The target is HypA, a bacterial nickel metallochaperone for hydrogenase maturation.

Target sequence: MSGCGCGCSNSEGGPFSKGKDLVEFVFHAHGGAVRDQKIIQGPLKTVCQECTTSFLLETYLGLCPECGGVHAVAPMSPTAGNIQYAGKEYRLPL

Starting nanobody sequence: QVQLVESGGGLVQAGGSLRLSCAASGSISIKYLVGWYRQAPGKQRELVAAIYGRSGTYYADSVKGRFTLSRDNAKNTVYLQMNSLKPEDTAVYYCNVFSRLDYWGQGTQVTVSS

This is the structural model for those sequences.
């Protein structure tokens, strides 16, 4: 499978995983091409799962504008209810 | 009781300008995520512009450069300045405040004639 969409990232979680595993899947998907792409259905309204700030997730991976908490959503199911949070101590690679 | 009141809609010729206002009362504060949505007949409601946090803003590609959001914290009011209006901008415009719940206004009609 050229351009691997799931299961080939450094994270073993895949597109149906939760929490940090989903965030890492999105971060690595398609060699990093997905994470900065605008969500096709438009930005998702959400509440930061760390600090409760309301913000828009505009790309499949994004940071809370107040605390930097890393959130992501799988491109196959891009709804607010499916947004995952990587956890308090998580830092993006690099 | 929580209320959002939109105003400033109307009929305008293409190329004209309107300023929409969204005044929040009760326990609603405009320092949360505030968005303007629009819905034309037969189309889904779409997010047009939003302001959130200290400096977060969003503009849909179709309005970028033409629409500008601003906030007046003293009046608990958000404004949408709409310039260079096109017939395609014709819609009911809704103010939305989001925290854990969606608070919606009743909508204000904007009609742009050619």
């Amino acid at each position: 499978m050229s351009g691997c969409g799931c299961g080939c990232s450094n994270s073993e979680g895949g597109p149906f995983s939760k929490g940090k595993d989903l965030v890492e899947f999105v971060f690595h998907a398609h060699g990093g091409a997905v994470r900065d792409q605008k969500i096709i259905q438009g930005p998702l309204k959400t509440v930061c799962q760390e600090c409760t700030t309301s913000f828009l997730l505009e790309t499949y991976l994004g940071l809370c504008p107040e605390c930097g908490g890393v959130h992501a959503v799988a491109p196959m199911s891009p709804t607010a209810g499916n947004i995952q949070y990587a956890g308090k101590e998580y830092r993006l690679p690099l | 009781q929580v209320q959002l009141v939109e105003s400033g809609g109307g009929l305008v010729q293409a190329g004209g300008s309107l300023r929409l206002s969204c005044a929040a009362s009760g326990s609603i504060s405009i320092k949360y995520l505030v968005g303007w949505y629009r819905q034309a007949p037969g189309k889904q409601r779409e997010l047009v512009a939003a302001i959130y946090g200290r400096s977060g803003t969003y503009y849909a590609d179709s309005v970028k450069g033409r629409f500008t959001l601003s906030r007046d914290n003293a009046k608990n009011t958000v404004y949408l300045q709409m310039n260079s209006l096109k017939p395609e901008d014709t819609a009911v415009y809704y103010c939305n405040v989001f925290s854990r719940l969606d608070y919606w206004g009743q909508g204000t009609q904007v009609t742009v004639s050619s």

All structures here are computer models, and every effect on binding is predicted from them rather than measured.

The first mutant has tyrosine in place of Asp102 in the binder's CDR3 (numbering is sequential along each chain). It ranks far lower than the starting design. Asp102 forms a salt bridge with target Lys45, which a neutral ring cannot preserve. That loss is a likely cause, though the mutant cannot be placed reliably on the target.

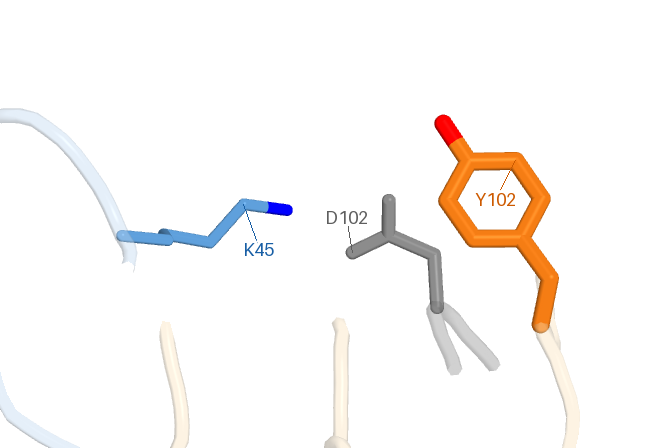
Tyrosine (orange) in place of Asp102 (gray), overlaid on the earlier pose, with target Lys45 (blue). Only one of the repeated predictions is pictured each time, with dashes for its possible hydrogen bonds; the text goes by what most predictions agree on, which may be fewer bonds.

With isoleucine in place of Tyr58 in CDR2, predicted affinity is far lower. The tyrosine lies against target Pro43, Leu56 and Glu58. A shorter, branched side chain probably cannot span that patch, but its modelled position is uncertain.

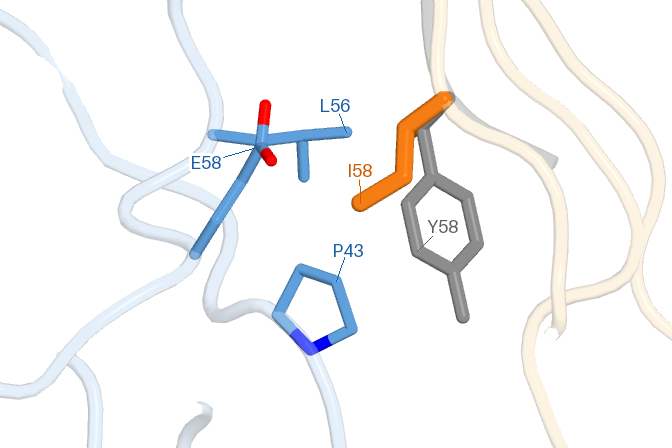
Isoleucine in place of Tyr58, with target Pro43, Leu56 and Glu58.

Glutamate in place of Phe98 in CDR3 ranks lower. The backbone hydrogen bond to target Ser54 survives, while packing against Lys45, Thr46 and Val47 gives way to a salt bridge with Lys45. Binder Lys31 also gains hydrogen bonds to the target backbone at Cys51 and Ser54. These polar gains apparently do not repay the loss of a ring covering the strand.

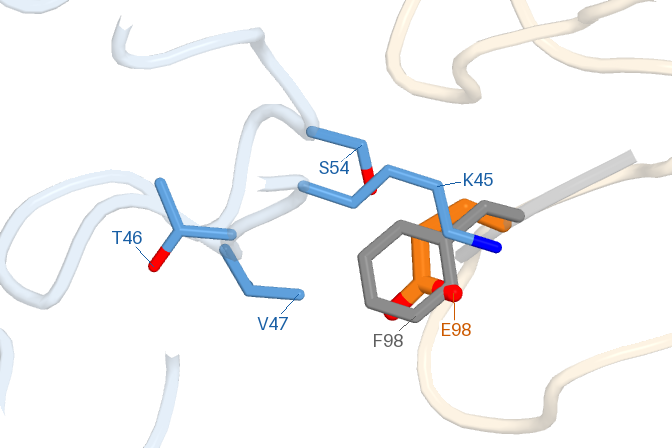
Glutamate in place of Phe98, with target Lys45, Thr46, Val47 and Ser54.

Isoleucine in place of Tyr52 in CDR2 gives a much lower predicted affinity. The tyrosine rests on target Phe55, Leu56 and Pro65 and hydrogen-bonds to Glu58. Isoleucine has no hydroxyl to offer, which may matter here, although no dependable complex emerges to confirm it.

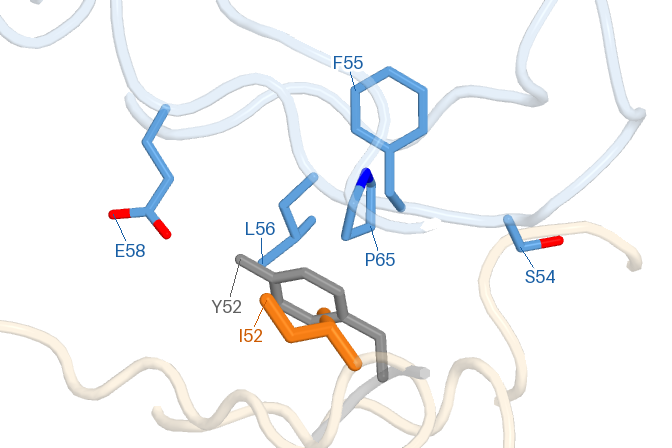
Isoleucine in place of Tyr52, overlaid on the earlier pose, with target Phe55, Leu56, Glu58 and Pro65.

A mutant with valine in place of Tyr58 ranks far lower. Its arrangement on the target is unresolved. Valine is smaller still than isoleucine, so the result again suggests that reaching target Pro43, Leu56 and Glu58 together takes a broad side chain.

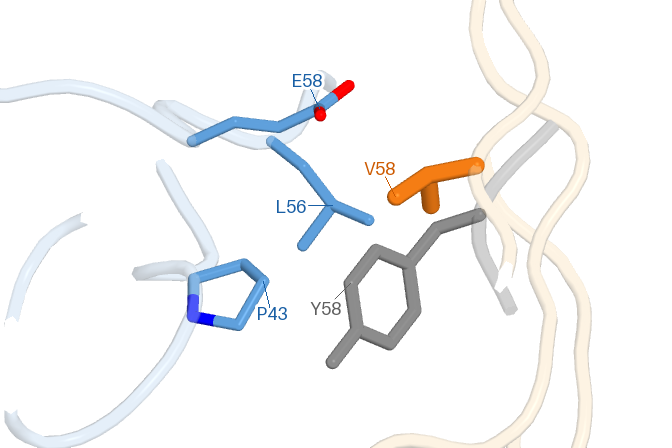
Valine in place of Tyr58, with target Pro43, Leu56 and Glu58.

Proline in place of Leu33 in CDR1 comes with histidine in place of Tyr52, and predicted affinity is far lower. Leu33 nestles among target Lys45, Ser54, Phe55 and Leu56, sharing the last two with Tyr52. Proline could distort the backbone, and histidine has less reach than tyrosine. The new contacts are uncertain, and neither change can be blamed alone.

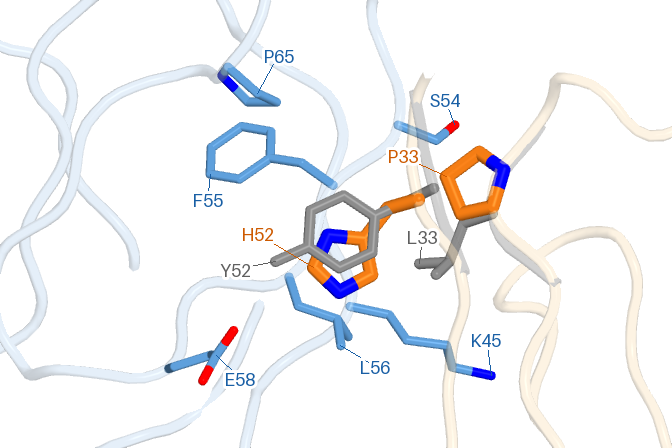
Proline in place of Leu33 and histidine in place of Tyr52, overlaid on the earlier pose, with target Lys45, Phe55, Leu56 and Glu58.

The next mutant carries lysine in place of Leu33, leucine in place of Gly53 in CDR2 and glutamine in place of Arg100 in CDR3. It ranks far lower. Gly53 only grazes target Glu66, as Arg100 does Val47, whereas Leu33 is closely packed. A charge in that partly hydrophobic site may be costly, but the changes are not separated and the model settles on no clear binding mode.

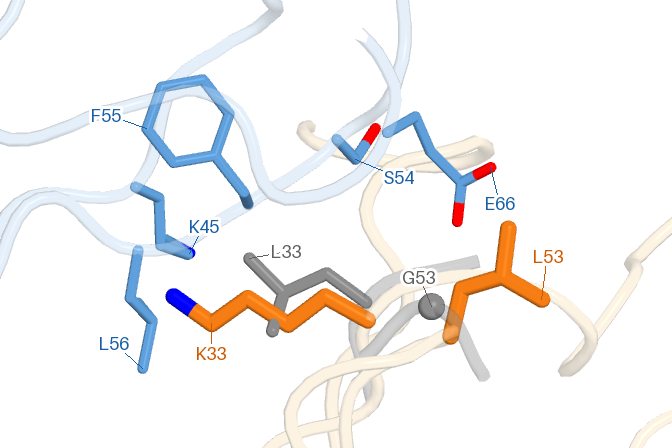
Lysine in place of Leu33 and leucine in place of Gly53, overlaid on the earlier pose, with target Lys45, Phe55, Leu56 and Glu66.

With arginine in place of Lys31 in CDR1 and threonine in place of Ser99 in CDR3, predicted affinity is higher, and this mutant becomes the running best. Lys31 had no lasting contact, while Arg31 hydrogen-bonds to target Thr53 and the Cys51 backbone and pairs backbone to backbone with Ser54. Thr99 turns a faint contact with target Ser54 into a backbone hydrogen bond, and binder Phe98 now leans on that serine too. Together the changes seem to fasten the loops to this strand.

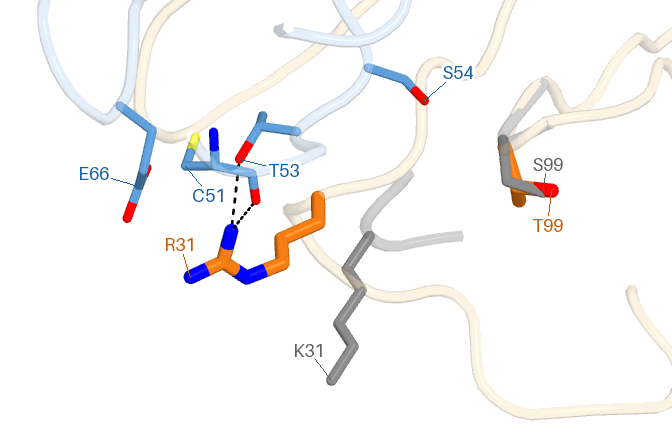
Arginine in place of Lys31 and threonine in place of Ser99, with the old binder overlaid on the new pose beside target Cys51, Thr53 and Ser54.

Glycine in place of Arg100 ranks higher and is carried forward. The arginine only brushed target Val47 and Thr52, and glycine still brushes Val47. Binder Leu33 gains a backbone hydrogen bond to target Ser54, while Arg31 loses its bonds to Cys51 and Ser54 and Phe98 comes off Ser54. These contacts do not explain the gain; glycine may let CDR3 adopt an easier shape.

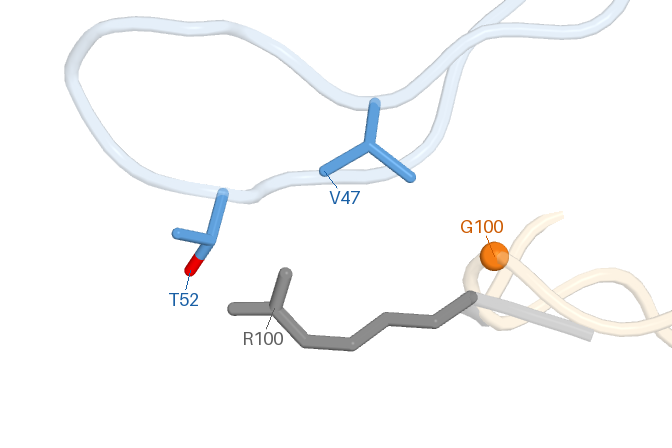
Glycine in place of Arg100, with target Val47 and Thr52.

Threonine in place of Tyr52, serine in place of Gly56 in CDR2 and tyrosine in place of Phe98 together rank lower than the running best. Binder Thr52 still meets target Phe55 and Pro65 but gives up Leu56 and the hydrogen bond to Glu58. Ser56 adds a glancing contact with Pro65, and Tyr98 keeps the phenylalanine's contacts. The losses point tentatively to CDR2.

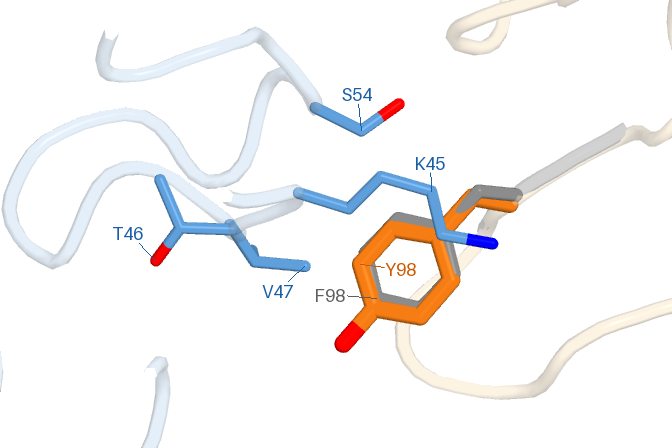
Tyrosine in place of Phe98, with target Lys45, Thr46, Val47 and Ser54.

On its own, tyrosine in place of Phe98 leaves predicted affinity about the same, and the running best keeps phenylalanine. Either ring covers target Lys45 and Thr46, with the same backbone hydrogen bond to Ser54. The previous mutant's decline therefore probably involves one or both CDR2 changes.

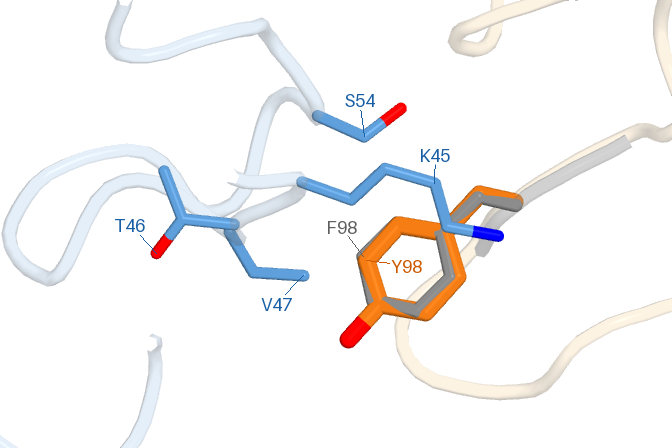
Tyrosine in place of Phe98 as a single change, with target Lys45, Thr46, Val47 and Ser54.

A mutant combining threonine in place of Ile30 in CDR1, lysine in place of Arg31 and threonine in place of Tyr52 ranks higher and becomes the running best. Position 30 has no stable contact before or after. Arg31 had no persistent partner left, whereas Lys31 pairs its backbone with that of target Ser54. Binder Thr52 also hydrogen-bonds to the Ser54 backbone and stays against Phe55, leaving Leu56, Glu58 and Pro65. Elsewhere, binder Leu33 and Asn96 lose their hydrogen bonds to target Ser54 and Lys45, respectively. The new grip on the strand may outweigh these losses, but no single change can take the credit, and threonine at 52 has also appeared in a lower-ranked mutant.

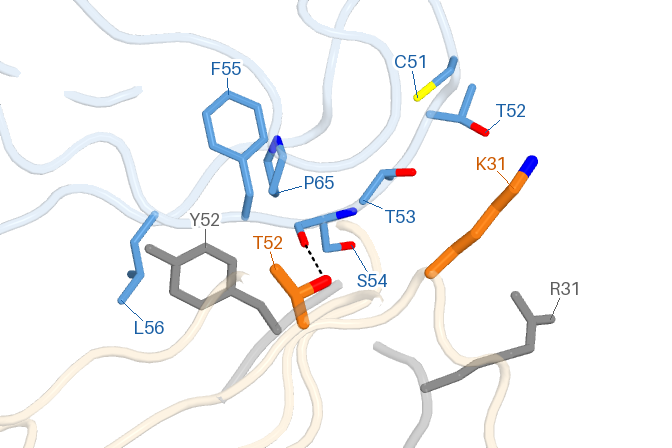
Threonine in place of Tyr52 and lysine in place of Arg31, with target Cys51 through Leu56 and Pro65.

Asparagine in place of Tyr58 lowers predicted affinity. It retains contact with target Leu56 and Glu58 and adds a hydrogen bond to Glu58, but no longer reaches Pro43. Target Lys45 trades a hydrogen bond with binder Tyr37 for one with Asn96, and binder Lys64 no longer sits near the like charge of target Lys38. Neither the added bond nor that relief seems to compensate for the ring.

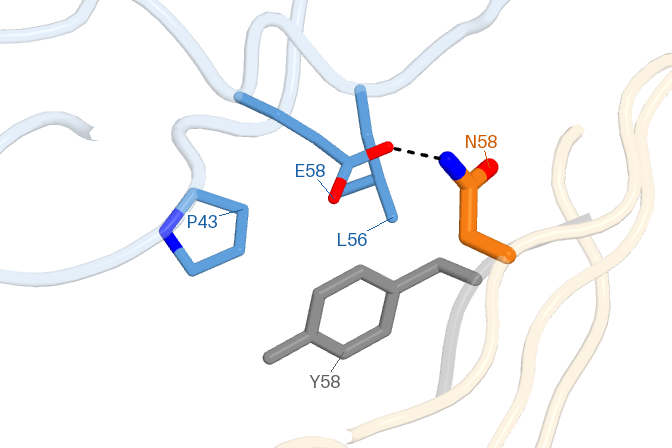
Asparagine in place of Tyr58, with target Pro43, Leu56 and Glu58.

Phenylalanine in place of Tyr58, paired with arginine in place of Phe98, ranks far lower. Position 58 keeps a ring for the patch around target Leu56 but loses its hydroxyl, while arginine brings a positive charge to where Phe98 lay on target Lys45. Repulsion is plausible, though the complex is too uncertain to show it and neither change is isolated.

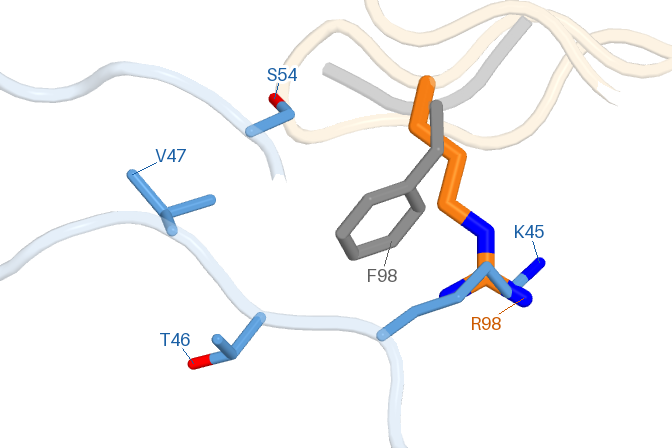
Arginine in place of Phe98, overlaid on the earlier pose, with target Lys45, Thr46, Val47 and Ser54.

With arginine in place of Lys31 and tryptophan in place of the binder's Thr52, predicted affinity is far lower. Arg31 keeps the backbone pairing with target Ser54 and adds a hydrogen bond to the Cys51 backbone. Trp52 touches target Phe55 and Leu56 but lacks threonine's bond to Ser54. Binder Leu33 also parts from Phe55, and binder Asp61 loses its salt bridge with target Lys38. Since arginine at 31 was tolerated earlier, the bulky indole is the likelier cause, perhaps by displacing the binder.

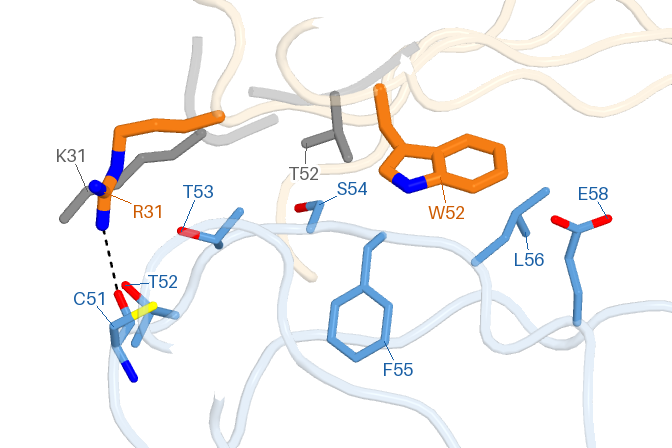
Arginine in place of Lys31 and tryptophan in place of binder Thr52, with target Cys51, Ser54, Phe55 and Leu56.

Tyrosine in place of Gly53, arginine in place of Gly56 and glutamine in place of Tyr58, all in CDR2, give a mutant that ranks much lower. The glycines only skimmed target Glu66 and Pro65, while Tyr58 covered Pro43, Leu56 and Glu58. Crowding the loop and removing the ring could both contribute, but there is no trustworthy placement to inspect.

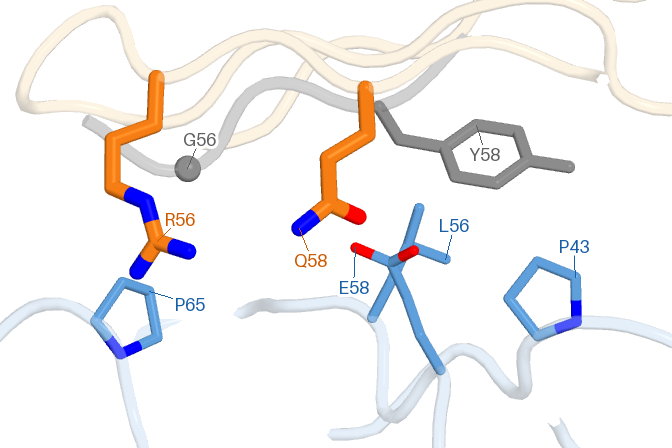
Arginine in place of Gly56 and glutamine in place of Tyr58, overlaid on the earlier pose, with target Pro43, Leu56, Glu58 and Pro65.

Glutamine in place of Arg54 in CDR2 ranks about level with the running best and is not kept. Arg54 formed a salt bridge with target Glu66 in the starting design but now hardly reaches it, and glutamine finds no regular partner. The charge appears to matter little in this setting.

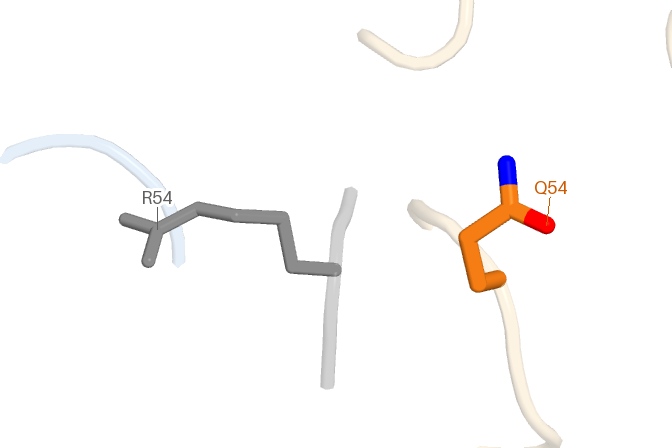
Glutamine in place of Arg54, with the old binder overlaid on the new pose and no target residue near enough to draw.

Isoleucine in place of Thr30, tyrosine in place of Thr52 and serine in place of Thr99 restore three of the binder's starting residues, and predicted affinity is lower. Position 30 still has no firm contact, and 99 stays at the fringe of target Val47 and Ser54. Tyr52 regains target Leu56, Pro65 and the bond to Glu58, but both it and Lys31 lose their bonds to the Ser54 backbone. Binder Arg54 gains a backbone hydrogen bond to target Glu66, and Asn96 replaces Tyr37 in bonding to target Lys45. The result suggests that holding the strand is worth more here than the tyrosine's wider reach.

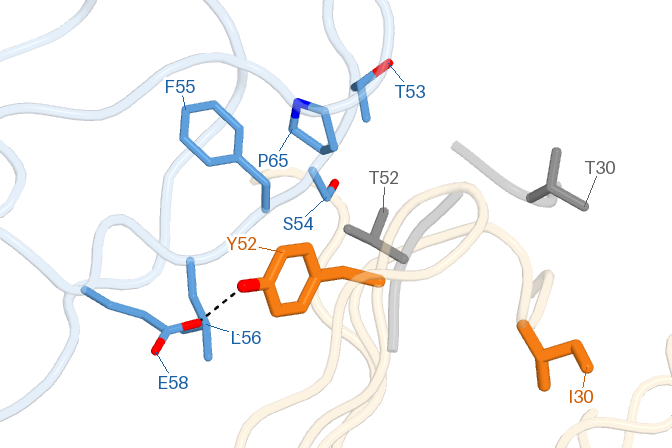
Tyrosine in place of binder Thr52 and isoleucine in place of Thr30, with target Ser54, Phe55, Leu56, Glu58 and Pro65.

The overall best has threonine in place of each of Ile30, Tyr52 and Ser99, and glycine in place of Arg100. It ranks far higher than the starting design, and its interface is predicted with moderate confidence.

Final sequence: QVQLVESGGGLVQAGGSLRLSCAASGSISTKYLVGWYRQAPGKQRELVAAITGRSGTYYADSVKGRFTLSRDNAKNTVYLQMNSLKPEDTAVYYCNVFTGLDYWGQGTQVTVSS

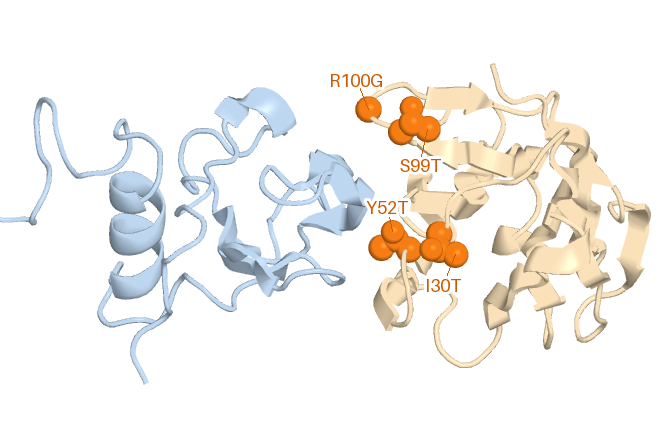
The final complex, with the target pale blue, the binder pale orange and the side chains that differ from the start as orange spheres.

The predictions favor a binder that hydrogen-bonds to the target strand at Ser54, here through the backbones of Lys31 and Phe98 and through Thr52, while Leu33 and framework Leu47 cover the neighbouring hydrophobic surface. Around target Lys45, they favor a negative charge at binder position 102 and phenylalanine or tyrosine at 98, with framework Tyr37 alongside. Tyrosine is the preferred residue at 58, spanning target Pro43, Leu56 and Glu58, and framework Asp61 pairs with target Lys38. Binder position 52 does best with a hydroxyl-bearing side chain, and 100 with glycine, although the threonines at 30, 52 and 99 are supported only in combination with other changes.

The predictions argue against removing the Asp102 salt bridge, shrinking Tyr58, putting a charge at 98 or using isoleucine at 52. Less directly, from mutants with several changes, they also disfavor proline or lysine at 33, tryptophan at 52 and large side chains in place of Gly53 and Gly56.